The target is the ribosomal-protein-serine acetyltransferase from Agreia.

Target sequence: MTFRIDSSFLPVDLGGGASLVLRDLDTVDEMLALTERNLGRLRKWEHWAHAEQTREALAAYTTWLVSQYSLGYAVPAAIRLDDQLVGAVTARTDSYSLVTELGFWIDGAFEGRGLVGRASAALVHRLQNAGAPRIEIKTSVQNDRSRRVAERLGFVHEGTLRSALQVGDTRHDLAVYSWVPLTDQ

Starting minibinder sequence: MRKLELYFKVKDSETAKKLAIEILLILLQANYDGDAKIYFESEDGEAVAKLNSKGFHFFRYPKKR

Predicted starting complex, target first:
């Protein structure tokens, strides 16, 4: 009656020179640089991009994520293409409810190549095969790219939470997408 | 429901950031897997540290002169 992530979730070969790799202390400097050059785009949709970006905070968080991965409650992945990091895909499971939330973003120079979709699908398929009872994607209703990713993954749009997402000094309506396993009658 | 909310009065926002990171490391050691929001009040303004599905992030709201 339990669902847990294990070490076989990463790495994942995505083909075409692309893969999902574990974020860890060796990736911190590259991930920080990637984040910093994408802040303008990220600030449109992500409140966290309005926060101070420091190596110290990212390293502490990365250490926490790796611990959660070893405990079975997170998959902290980066998208690697041709030996460089170009994006992030993270799954985080609440250990009480066993609901998993998926988050993703990609470097602007690499948008439109289907990389986020392939990376998200690979991670979702592993979560489904591991017995995840519910996977969620939550994003601004205005974020068409993220909504299309959820739709192509076959997630169901369950509703919109009015004014539920803070982004900087503004608020967005939040689209909620989910996947649940089919039930036998 | 795994939410932790804390409130501190501290000297300044740099002290707030250091304390927020130390609290995150304690949560790591305790295998905490929930969300956290830590409010800081100081002489140079307010700050908030957040731990959630989007990461661990520190926001400063300095006082205006």

Every structure and every effect on binding described here is a computed prediction, not a measurement.

Problem: Is the binder mutation F58Y predicted to compromise recognition of the target, with the starting design as the reference?

Solution: Yes, recognition is compromised, and the reference stands. Binder F58, in strand 4, makes a backbone-to-backbone hydrogen bond with target E52, whereas the tyrosine candidate cannot be placed reliably on the target. Tyrosine has the same backbone, so that contact does not explain the setback.

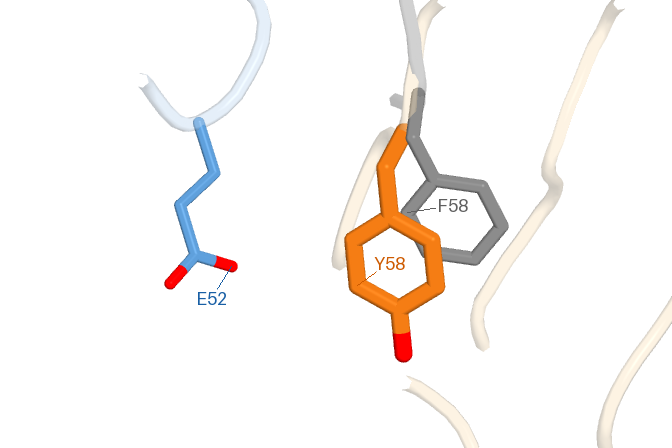
F58Y beside target E52, with the old side chain in gray, the new one in orange and the target in blue. These views use one predicted model apiece and draw its polar contacts as dashes; some don't hold up in repeat predictions, and the text doesn't count them.

Problem: Is predicted binding preserved, improved, or reduced following K17Q+S53E?

Solution: Reduced, so neither mutation is kept. In the reference, K17 in helix 1 forms a salt bridge with target E52, and loop residue S53 hydrogen-bonds to target E101. The candidate has no dependable binding position. Losing a charge pair or setting two carboxylates side by side could each be responsible.

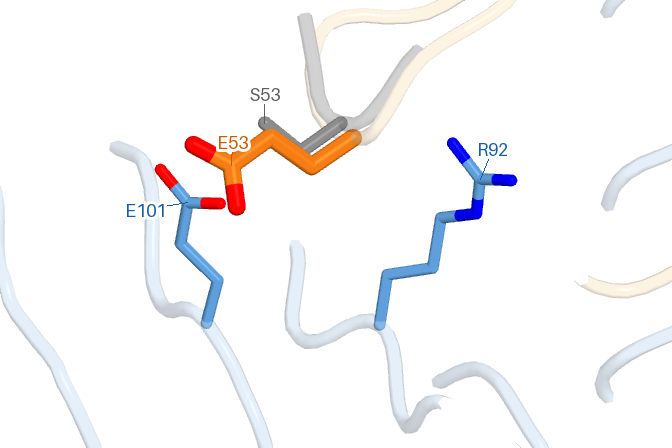
S53E, overlaid on the earlier design's pose, with target R92 and E101.

Problem: True or false: relative to the reference, G55W is expected to favor binding.

Solution: False; it is expected to disfavor binding, and glycine stays. Binder G55, in strand 4, only grazes target Y61, and with tryptophan the arrangement of the complex becomes uncertain. There may be too little room for a bulky ring.

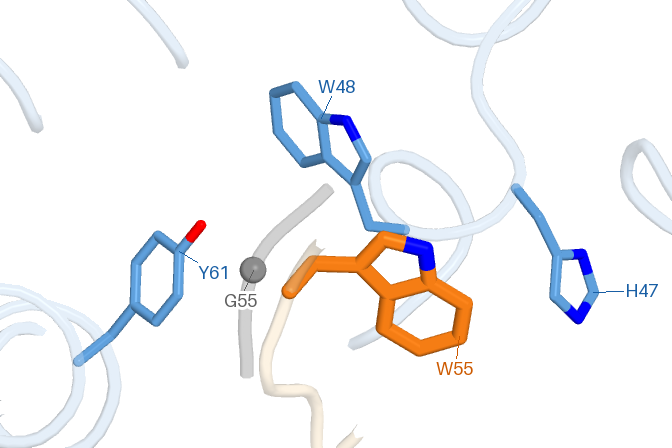
G55W with target H47, W48 and Y61.

Problem: Does D33N disrupt the binder's modelled association with the target?

Solution: No, association is promoted, and this candidate becomes the reference. Binder loop residue D33 hydrogen-bonds to target S95 and, through its backbone, to target R92. Asparagine keeps these links, adds hydrogen bonds to target Q68 and the backbone of T93, and rests against target Y73 and D94. An amide can donate hydrogen bonds as well as accept them, which probably suits this polar patch.

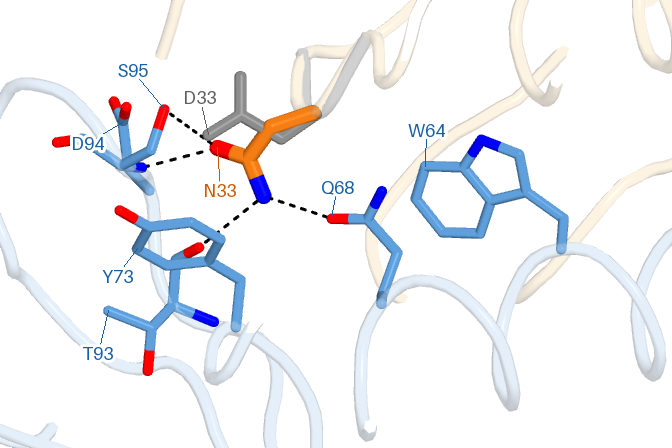
D33N among target W64, Q68, Y73, T93, D94 and S95.

Problem: Is the R2P candidate predicted to be worse at binding than the reference?

Solution: Yes, worse, so arginine remains. R2, in the binder's N-terminal loop, hydrogen-bonds to target S95, while proline merely brushes target D94. Proline has neither arginine's reach nor its hydrogen bond donors, which may account for the decline.

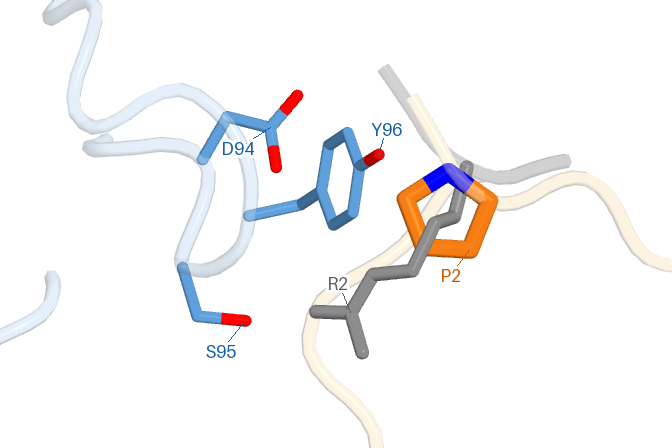
R2P near target D94, S95 and Y96.

Problem: Does D35N+R60F compromise predicted recognition of the target?

Solution: No, recognition improves, and both mutations join the reference. In binder strand 2, D35N turns a salt bridge with target R92 into a hydrogen bond. In strand 4, R60F gives up a salt bridge with target E52 and finds no lasting partner, and binder F58 loses its backbone bond to that same glutamate. These losses do not explain the gain, and neither mutation can be credited alone.

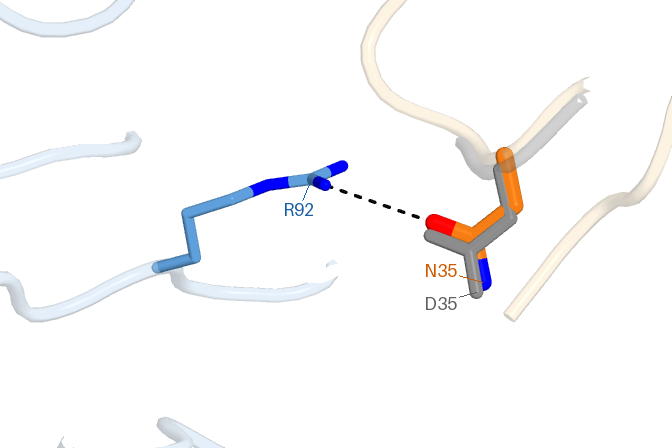
D35N beside target R92.

Problem: Following F59H, is computed binding preserved, improved, or reduced?

Solution: Greatly reduced, and the mutation is dropped. Binder F59, in strand 4, lies against target H47 and A51, but the histidine candidate finds no convincing fit. This patch seems to prefer a nonpolar ring to a smaller, more polar one.

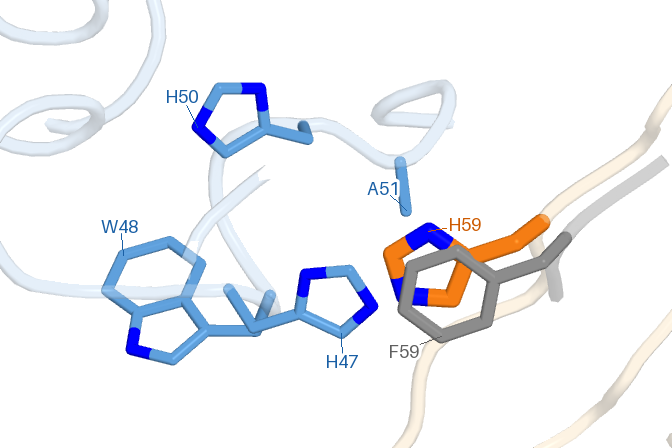
F59H with target H47, W48, H50 and A51.

Problem: True or false: H57S would favor predicted binding relative to the reference.

Solution: False; it would strongly disfavor it, and the reference is unchanged. Binder H57, in strand 4, sits against target W48 and A51, and serine retains only the W48 contact. Elsewhere, the backbone of binder G55 gains a hydrogen bond to target Y61, and binder F59 meets target H50. These additions apparently cannot make up for losing a ring beside the tryptophan.

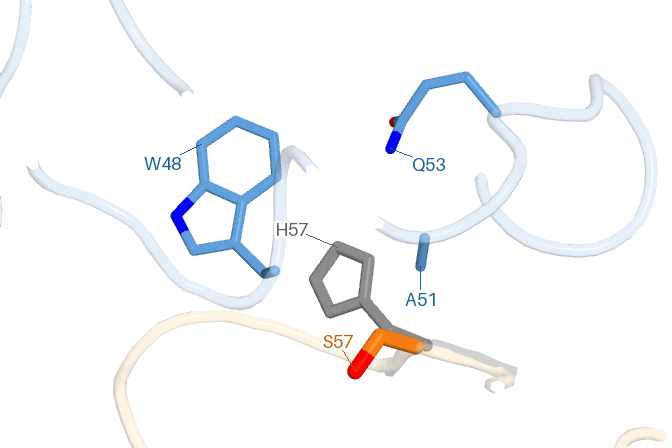
H57S with target W48, A51 and Q53.

Problem: Is I21M+N33D expected to disrupt association with the target?

Solution: Yes, severely, and both mutations are discarded. In the reference, I21 in helix 1 leans on target E56, and N33 hydrogen-bonds to target Q68, R92, T93 and S95. The candidate cannot be positioned with any certainty. Undoing the helpful D33N probably contributes, but the starting design formed an interface with aspartate there, so the longer, flexible methionine may matter too.

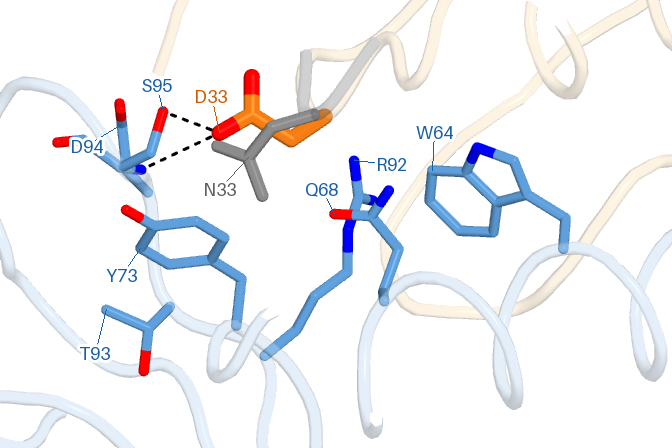
N33D among target W64, Q68, Y73, R92, T93, D94 and S95.

Problem: Is the L28A candidate a worse binder than the reference in the predictions?

Solution: No, it's better, and it becomes the reference. Binder L28, in helix 1, touches target T63, W64 and S67, and alanine keeps the first two. New contacts appear between binder I21 and target A57, binder L24 and target Y61, and binder L25 and target A60. The smaller side chain plausibly lets the two helices settle together along more of their length.

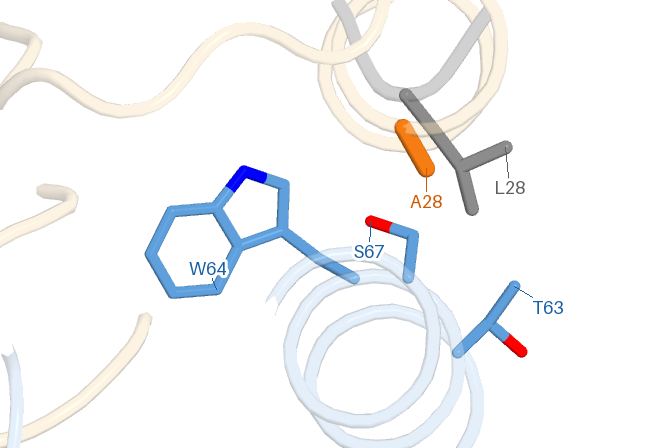
L28A facing target T63, W64 and S67.

Problem: Does N31G+H57F compromise modelled recognition of the target?

Solution: No, recognition improves, and both mutations are carried forward. Binder loop residue N31 rests on target L71, whereas glycine only skims target Q68 and L71. Binder F57 keeps the histidine's contact with target W48 but not A51, and binder F59 picks up target H50. Since serine also lost the A51 contact, a ring beside target W48 may be what counts, although the glycine's flexibility could equally explain this gain.

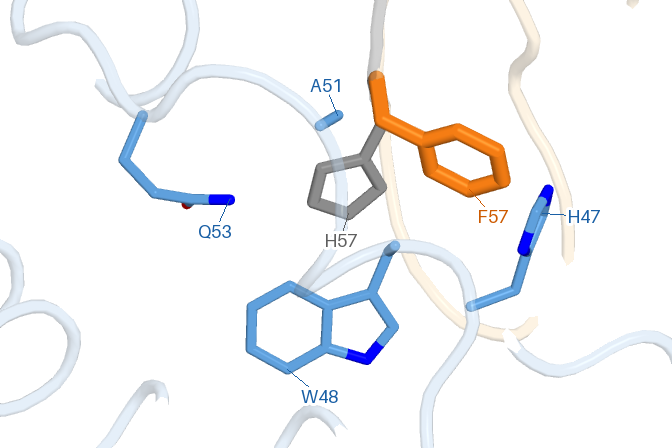
H57F with target H47, W48, A51 and Q53.

Problem: Is predicted binding preserved, improved, or reduced by N52Q+F56L?

Solution: Sharply reduced, so the reference holds. Binder position 52, in strand 3, keeps its backbone hydrogen bond to target R92. Binder F56, in strand 4, spans target A57 and Y61, but leucine reaches only A57. Binder L24 also loses target Y61, and binder S53 trades its hydrogen bond to target E101 for one from its backbone to target Y61. New contacts from binder I21 to target A60 and binder K54 to target E46 do not compensate. Poorer packing around the tyrosine is a plausible cause, though the glutamine's share is unknown.

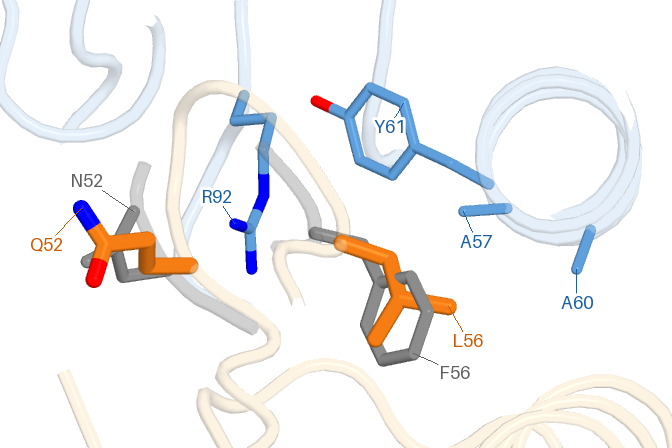
N52Q+F56L with target A57, A60, Y61 and R92.

Problem: True or false: compared with the reference, I21T+L51S is predicted to favor binding.

Solution: False; it is predicted to disfavor binding heavily, and neither mutation is retained. Binder I21 lies along target E56 and A57, and binder L51, in strand 3, nestles against target Y61 and W64. With smaller, polar residues at both sites, no trustworthy complex emerges. Lost hydrophobic packing at either or both is the likely reason.

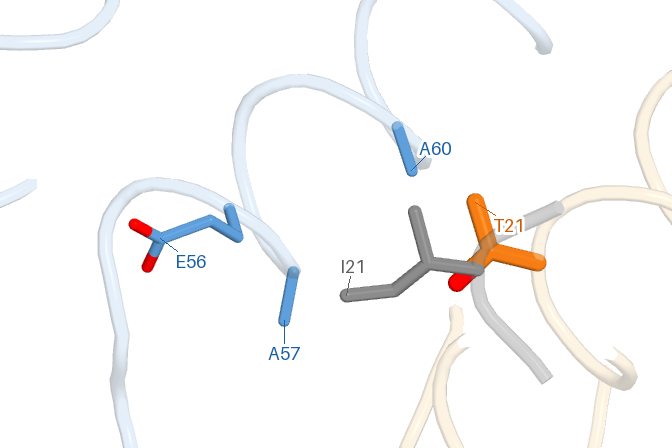
I21T near target E56, A57 and A60.

Problem: Does K54S disrupt the computed association with the target?

Solution: No, association is essentially unaffected, and the reference keeps its lysine. Binder loop residue K54 forms a salt bridge with target E46, while serine makes only glancing contact with target W48. The charge pair seems to add little, perhaps because water competes for both partners.

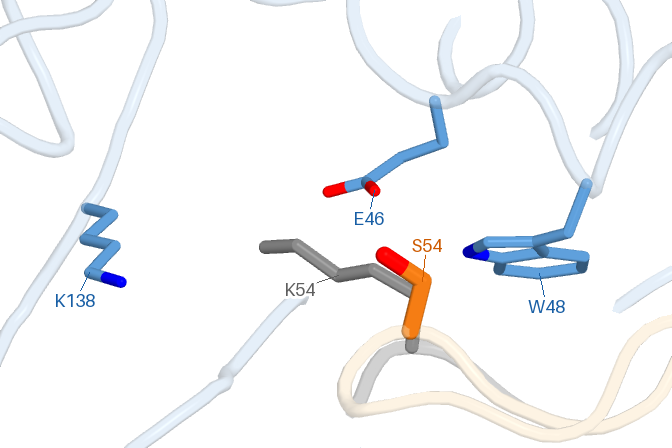
K54S with target E46, W48 and K138.

Problem: Is the M1K candidate expected to bind worse than the reference?

Solution: No, they're comparable, and methionine stays. Either residue at the binder's N-terminus lies against target D94. Lysine forms no salt bridge with that aspartate, so the two long side chains probably do much the same job.

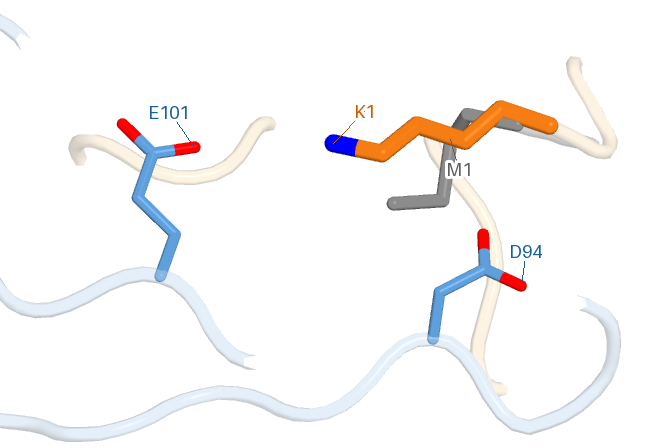
M1K near target D94 and E101.

The best design overall carries L28A+N31G+D33N+D35N+H57F+R60F. It is predicted to bind far better than the starting design, and its interface is modelled with confidence.

Final sequence: MRKLELYFKVKDSETAKKLAIEILLILAQAGYNGNAKIYFESEDGEAVAKLNSKGFFFFFYPKKR

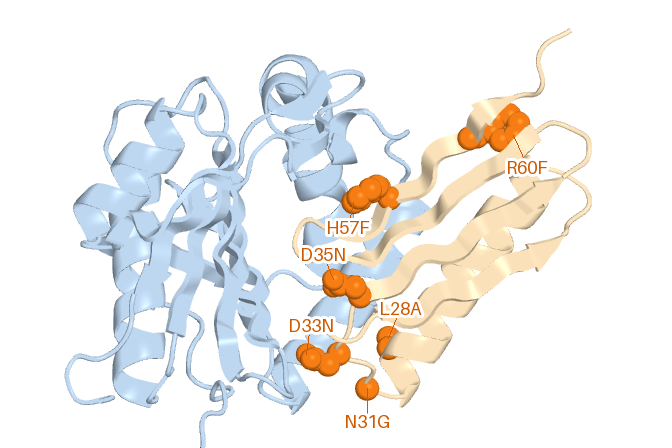
The whole final complex, with the target in pale blue, the binder in pale orange and the side chains that differ from the start as orange spheres.

Against this target, the predictions favor a nonpolar face along the target helix that bears A57, A60, Y61 and W64. Binder I21, L24, L25, L51 and F56 supply it, helped by a small side chain at position 28. Next to target H47 and W48, they favor rings: phenylalanine at binder position 59, and phenylalanine or histidine over serine at 57. The polar patch around target Q68 and R92 to S95 calls for hydrogen bonds, with asparagine preferred to aspartate at binder position 33 and arginine to proline at 2. The salt bridges from binder positions 35, 54 and 60 appear dispensable.

The predictions argue against tryptophan at binder position 55, serine at 57, tyrosine at 58 and histidine at 59. They also disfavor K17Q+S53E, I21M+N33D, N52Q+F56L and I21T+L51S, although these results judge each pair as a whole.